# A minibinder against glutamyl-tRNA amidotransferase

The target was glutamyl-tRNA amidotransferase from a Marinimicrobia bacterium, possibly only one domain of it.

Target sequence: MKIEEKISFDMINAMKEKNKIKVSTLRGLKSKIKEKSIEKNASLDEKEILKIIKSAEKQRIDSAIQFKKGNREDLEKIELEELKIIQEYLPKQLSRSELYIEIDKVVKTLNVNSSKDIGKVMAELMKKLSGKADGKLLQELVREKLGN

Starting binder sequence: RRPRRLSDDERRELLGLLRALGRYLRRARRDGLISEREFRAERRRVKRLAARVAAGRIDKRRALRAARALFARVARRSGDEDLRGFLPAIDRLR

Modelled complex:
């Protein structure tokens, strides 16, 4: 099932279940997809839709951070709830242990062992893992592996 | 007169605050704390300031004053005075 079809199907089910936060979140995603389609004057492909969903994910992460800083944990909680819903439509992320395995493979293939090689390792991992890994977490783990 | 520009870090932080206010406005409208008319007016103000900040078309003093006014106005219109808890974050950018 394509992502946009899944979003539409899940929104209908969320309406039946009276899940207001999920309906609002998914309606917002559909609205943004429509907005971009109008700007393009064409239907969006899956890559373009994933970019919209990834942007929505970042927006919730960033605003949750700001709400926490502003002592609005009530609003932070809501942003985190919407974040979980949005993440259902992104490619499943490799676990921390799965990422360690992939990092170890690339480090061995490239035969590197220095923090100066972090950029080289990151480039290969981003190519290999395309969308399956959080870039910030991946960079964190690569830095841990290559030693500082 | 001090026509200073926002640093890259200050711009990033201020844009983050403005995006959080935009998220708040959608919620406030959904929860009935502000009307649709109020939502559209405040969202327009947030978007306009964010665009000027992102483009570097507003000096630091004016950007911080405008941001402060936005948070205070939304606090009044929504009846949510706890939004004033963001004012120290804006003032720290001075």
């Amino acid at each position: 099932m394509k992502i946009e079809e899944k979003i539409s199907f899940d929104m209908i089910n969320a309406m039946k279940e009276k899940n207001k936060i999920k309906v609002s979140t998914l309606r917002g995603l559909k609205s943004k997809i429509k907005e971009k389609s109008i700007e393009k004057n064409a239907s969006l492909d899956e890559k373009e839709i994933l970019k919209i969903i990834k942007s929505a994910e970042k927006q919730r992460i960033d605003s949750a951070i700001q709400f926490k800083k502003g002592n609005r944990e009530d609003l932070e909680k809501i942003e985190l709830e919407e974040l979980k819903i949005i993440q259902e439509y992104l490619p499943k992320q490799l676990s921390r242990s799965e990422l360690y395995i992939e990092i170890d493979k690339v480090v061995k293939t490239l035969n590197v062992n220095s923090s100066k090689d972090i950029g080289k390792v990151m480039a290969e991992l981003m190519k290999k893992l395309s969308g399956k890994a959080d870039g910030k977490l991946l960079q964190e783990l690569v830095r841990e592996k290559l030693g500082n | 007169r001090r026509p200073r520009r926002l640093s890259d870090d200050e711009r990033r932080e201020l844009l983050g605050l403005l995006r959080a206010l935009g998220r708040y406005l959608r919620r406030a409208r959904r929860d009935g704390l502000i009307s649709e008319r109020e939502f559209r007016a405040e969202r327009r103000r947030v978007k306009r300031l964010a665009a000027r900040v992102a483009a570097g078309r507003i000096d630091k003093r004016r950007a911080l004053r405008a941001a402060r006014a936005l948070f205070a106005r939304v606090a009044r219109r929504s009846g949510d005075e706890d939004l004033r808890g963001f004012l120290p974050a804006i003032d720290r950018l001075r």

Every structure and binding outcome described here was computed, and nothing was measured experimentally.

## Helix 1 and helix 4 around target residues 66 to 72

The first mutant was E13->D + A20->L, both in the binder's helix 1. E13 had formed a salt bridge with target K69, and A20 had rested against target Q66 and F67. Predicted affinity fell sharply relative to the starting design. The complex could not be modelled reliably, so no new contacts could be assigned. Aspartate has less reach than glutamate and leucine needs more room than alanine, and either difference could have been responsible.

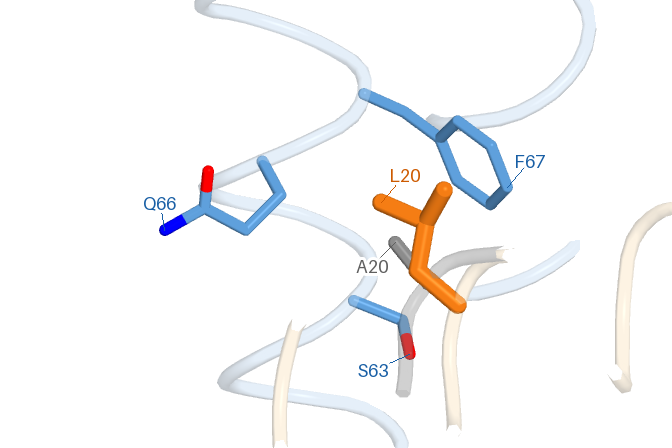
A20->L with target S63, Q66 and F67, coloured as in all close-ups with the old side chain gray, the new one orange and target residues blue. Here and below, any dashes link polar atoms that lie close in one sampled model; some don't hold up in repeat predictions, and the text doesn't count them.

E13->T + D82->T removed the acid paired with target K69 and a helix 4 aspartate that lay against target R72. This mutant was predicted to bind worse than the starting design. T13 only grazed target Q66, while T82 made a hydrogen bond to target R72. The lost salt bridge was a plausible cost, although the mutant also gave up a negative charge beside the arginine, and the effects could not be separated.

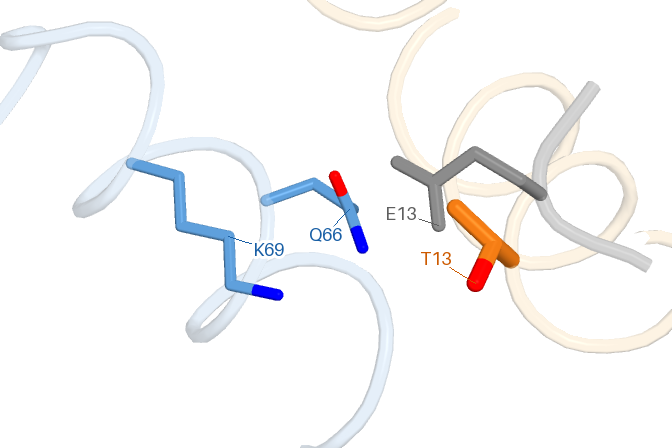
E13->T with target Q66 and K69.

D82->E + F86->R altered helix 4, where D82 touched target R72 and the F86 ring lay across target Q66, F67, G70 and R72. The result was a much poorer predicted binder, for which no dependable bound arrangement emerged. Arginine at 86 would put a positive charge against the target's F67 ring and near its R72, which may have been unfavorable, but the longer acid at 82 could also have contributed.

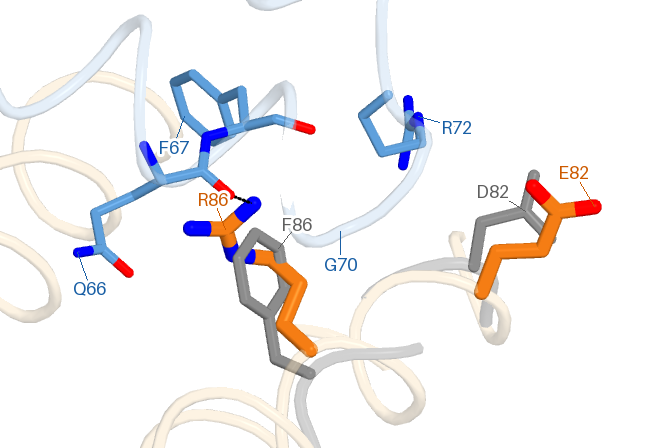
F86->R + D82->E with target Q66, F67, G70 and R72.

With E13->P, the binder's salt-bridge partner for target K69 was changed on its own. Predicted affinity fell. P13 held no lasting contact with the target, and binder R23 shifted from target Q59 toward E79. Proline can disturb a helix because it lacks a backbone amide hydrogen, but threonine had also failed to engage K69, so the missing ion pair offered a common explanation.

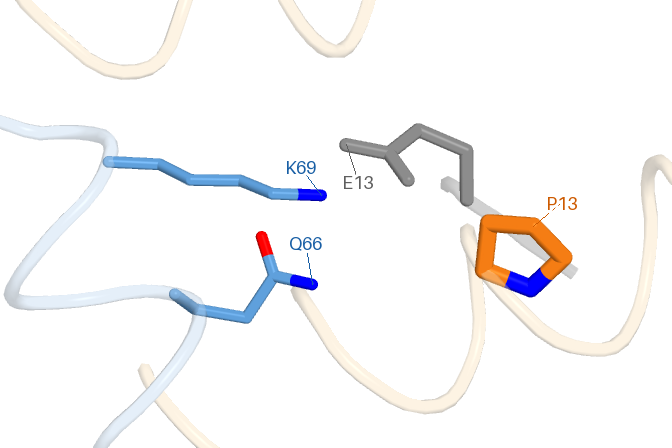
E13->P with target Q66 and K69.

## The middle of helix 1

R19->T replaced a helix 1 arginine that only brushed target D62. The mutant was predicted to bind better than the starting design and became the best design so far. T19 sat against target Q59 and D62. Nearby, binder A20 gained contact with target S63, and binder R23 moved from Q59 toward E79. Similar shifts had appeared in poorer predicted binders, so they were unlikely to explain the gain alone. More probably, a compact side chain fitted this surface better than a long, flexible one that made little use of its charge. T19 was retained in all subsequent mutants.

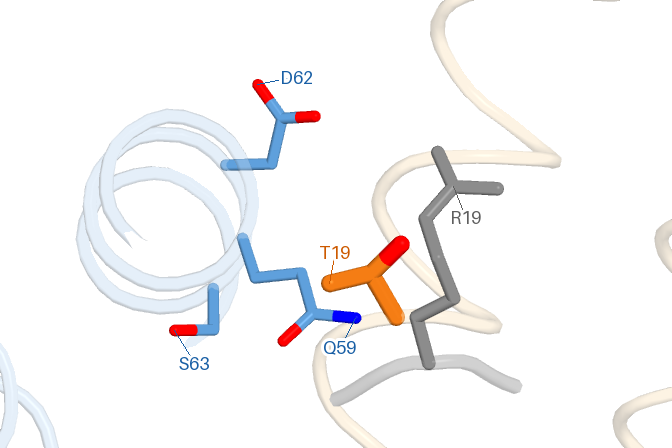
R19->T with target Q59, D62 and S63.

In the best design so far, the methyl group of binder A20 nestled against target S63 and F67. A20->Q put a longer, polar side chain there, and predicted affinity dropped steeply. No trustworthy model of the complex was obtained. Since this was the only mutation, position 20 was implicated directly, and the likeliest reading was that the helices lay too close together to admit glutamine.

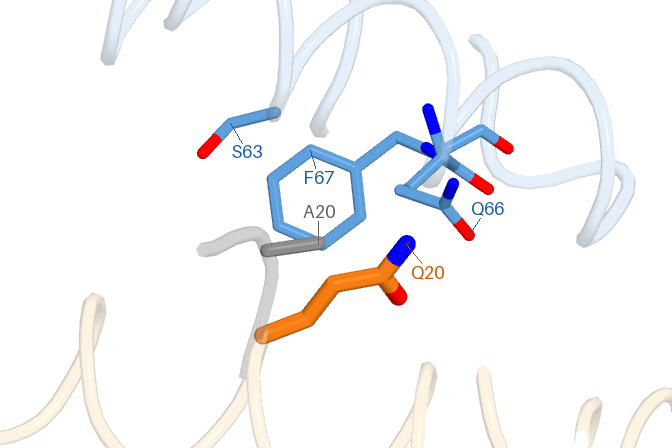
A20->Q with target S63, Q66 and F67.

R23->K kept the positive charge one turn further along helix 1. The arginine had formed salt bridges with target E79 and E82 and lain against target S63 and R60, despite the like charge of the latter. The mutant was predicted to bind far worse. K23 still paired with E79, touched Q59 and S63 and stayed near R60, but no longer bridged to E82. Binder A20, Y24 and D82 also lost their contacts with target S63, L75 and R72, respectively. Arginine's broad guanidinium group can span neighboring carboxylates in a way that lysine's amine apparently could not.

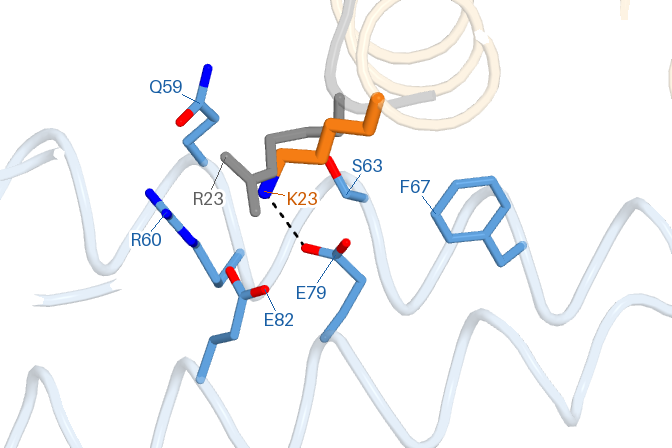
R23->K with target Q59, R60, S63, F67, E79 and E82.

A20->L + D80->K enlarged the alanine facing target S63 and F67 and reversed the charge of a binder loop residue paired with target R72. This was a far poorer predicted binder than the best design so far. L20 touched target S63, Q66 and F67, whereas K80 had no stable partner and binder D82 took over the salt bridge to R72. Further along helix 1, Y24 lost target L75, and R27 lost target I78 and E82. Leucine may have levered the helix away from the target, though the charge reversal could equally have been costly.

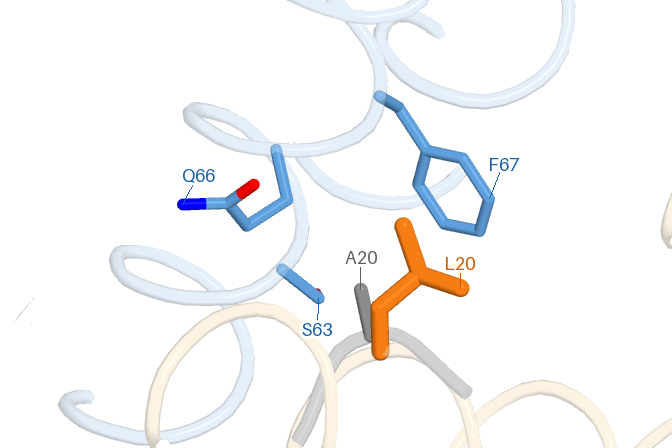
A20->L with target S63, Q66 and F67.

## Helix 1 along the target's acidic patch and F67

R27->Q + L83->E changed a helix 1 arginine that lay on target I78 and paired with target E79 and E82, together with a helix 4 leucine in marginal contact with target R72. Predicted affinity fell. Q27 touched target L75 instead, E83 formed a salt bridge with R72, and binder R23 and Y24 picked up contact with target F67. The new ion pair was therefore not enough to improve the design. Losing the arginine's contacts, including that with I78, may have mattered, as may replacing a nonpolar leucine with an acid.

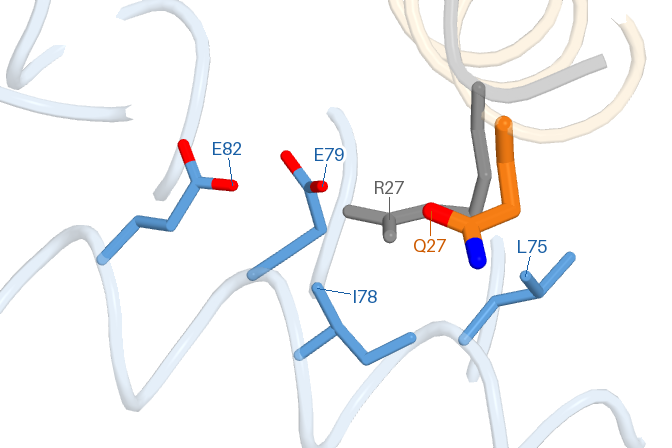
R27->Q with target L75, I78, E79 and E82.

G16->F + A20->I introduced bulky hydrophobic residues on successive turns of helix 1, where G16 had skimmed target D62 and Q66 and A20 had met target S63 and F67. The mutant was predicted to bind much worse, and its position on the target was left uncertain. Crowding at 20 would agree with the earlier substitutions there, but the phenylalanine's share could not be determined.

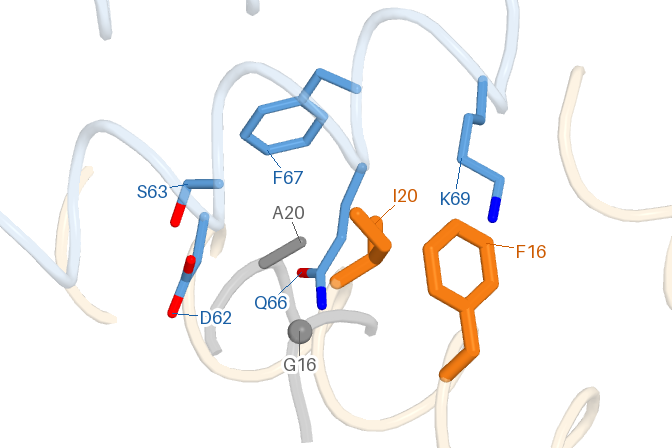
A20->I + G16->F with target D62, S63, Q66, F67 and K69.

R23->M substituted a long, uncharged side chain for the arginine that lay along target R60 and S63 and paired with target E79 and E82. It gave a poorer predicted binder. M23 preserved the packing against R60, S63 and E79 but could form no salt bridges, and binder R26 came near the like charge of target R60. The decline was smaller than with lysine, so charge alone did not account for this position. Arginine probably served best because it combined close packing with the ability to engage E82 as well as E79.

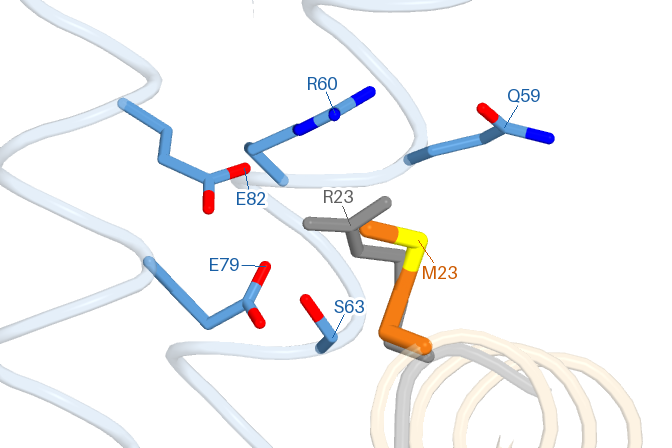
R23->M with target Q59, R60, S63, E79 and E82.

A20->K placed a flexible, charged side chain where the binder's alanine met target S63 and F67. Predicted affinity fell by a wide margin, and the modelling settled on no credible complex. Nonpolar, polar and charged replacements had now all accompanied large predicted losses, which pointed to size as the constraint.

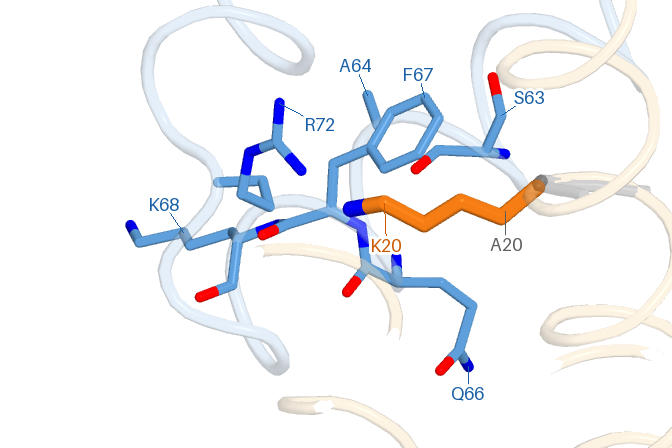
A20->K, laid onto the earlier design's pose, with target S63, A64, Q66, F67, K68 and R72.

R27->L exchanged the binder arginine that touched target I78 and paired with target E79 and E82 for a purely hydrophobic residue. Predicted affinity was essentially unchanged, and the mutation was not kept. L27 maintained the contact with I78 without any salt bridge. Ion pairing thus seemed dispensable at 27, unlike at 23, perhaps because nonpolar packing on I78 was sufficient. Glutamine had kept neither interaction.

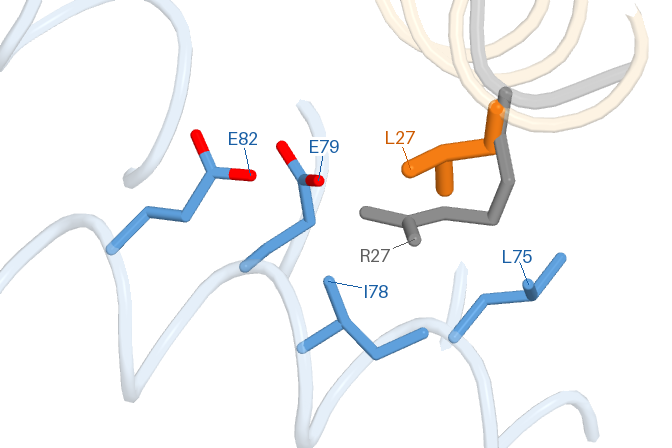
R27->L with target L75, I78, E79 and E82.

## Helix 4 and the surface around target Q66

G16->R + F86->L altered the binder glycine near target D62 and Q66 and the ring covering target Q66, F67, G70 and R72. The mutant was predicted to bind about as well as the best design so far and did not replace it. R16 lay along D62 and Q66 and formed a salt bridge with D62, while L86 reached only F67 and G70. Binder R27 gained target L75 but lost its pairing with target E82. A gain at 16 may have offset a loss at 86, or both mutations may have been nearly neutral.

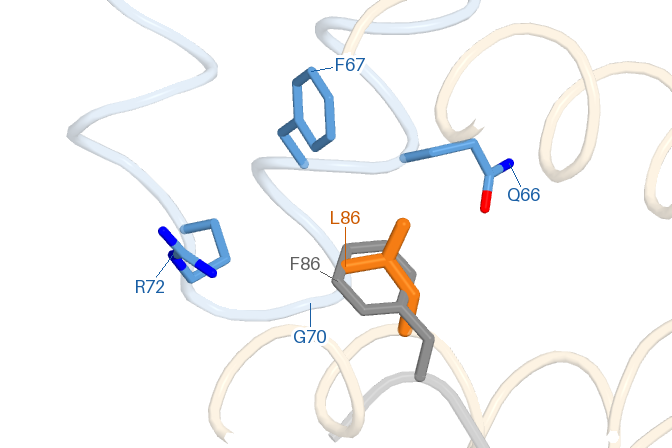
F86->L with target Q66, F67, G70 and R72.

L17->F + A75->L changed a helix 1 leucine resting on target Q66 and a helix 3 alanine with no consistent target contact. The mutant was a comparable predicted binder and was not carried forward. F17 made only glancing contact with Q66, and binder L75 remained off the interface. Binder R23 and Y24 gained target F67, while F86 lost target R72. The extra bulk appeared to be tolerated without adding useful surface.

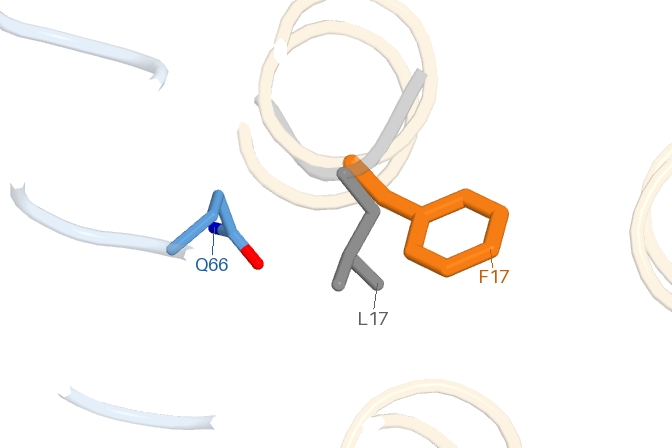
L17->F with target Q66.

F86->M + A89->V modified neighboring turns of helix 4, where F86 covered target Q66, F67, G70 and R72 and A89 made no regular contact with the target. Predicted affinity rose, making this the best design so far. M86 kept Q66, F67 and G70 but released R72, and V89 reached target K69. Binder R23 also traded target S63 for Q59. Flexible methionine may have conformed well to the surface while valine extended the packing onto the lysine, but neither mutation was tested alone.

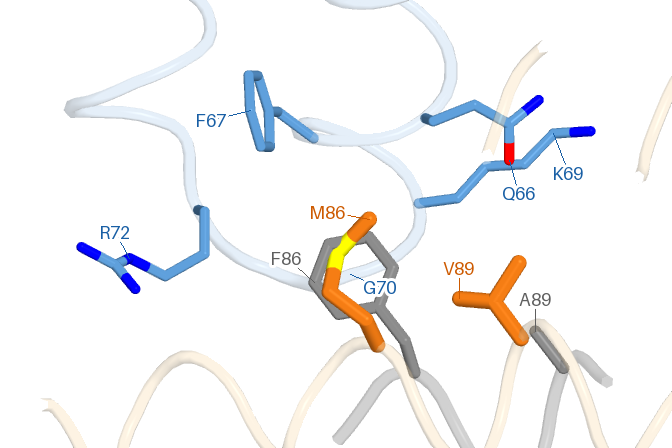
F86->M + A89->V with target Q66, F67, K69, G70 and R72.

## The interface as a whole

The best design overall carried R19->T + F86->M + A89->V. It was predicted to bind far better than the starting design, with a confidently modelled interface.

Final binder sequence: RRPRRLSDDERRELLGLLTALGRYLRRARRDGLISEREFRAERRRVKRLAARVAAGRIDKRRALRAARALFARVARRSGDEDLRGMLPVIDRLR

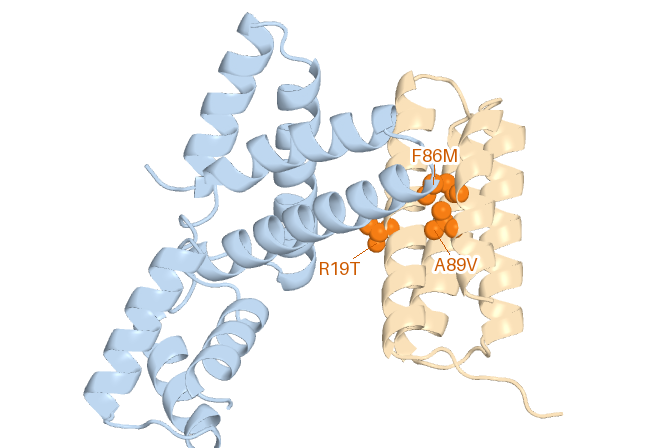
The whole final complex, with the target pale blue, the binder pale orange and the side chains that differ from the start as orange spheres.

The predictions favored a binder whose helix 1 lay close along the target. Position 20 called for alanine against target S63 and F67, and position 23 for arginine pairing with target E79 and E82. Glutamate was preferred at 13, where it paired with target K69 and, in the final design, hydrogen-bonded to target Q66. Compact threonine outperformed arginine at 19, beside target Q59, while 27 accepted either arginine or leucine. Binder L17, Y24 and R30 completed this face at target Q66, L75 and S24, respectively, although the last two were never varied.

On helix 4, the predictions favored nonpolar side chains over target Q66, F67, K69 and G70, with M86 and V89 the best combination tried. They also supported keeping binder D80 and D82 beside target R72, though these were changed only alongside other mutations. The changes to avoid were a larger residue at 20, loss of arginine at 23 or glutamate at 13 and, less certainly, positive charge at 80 or 86.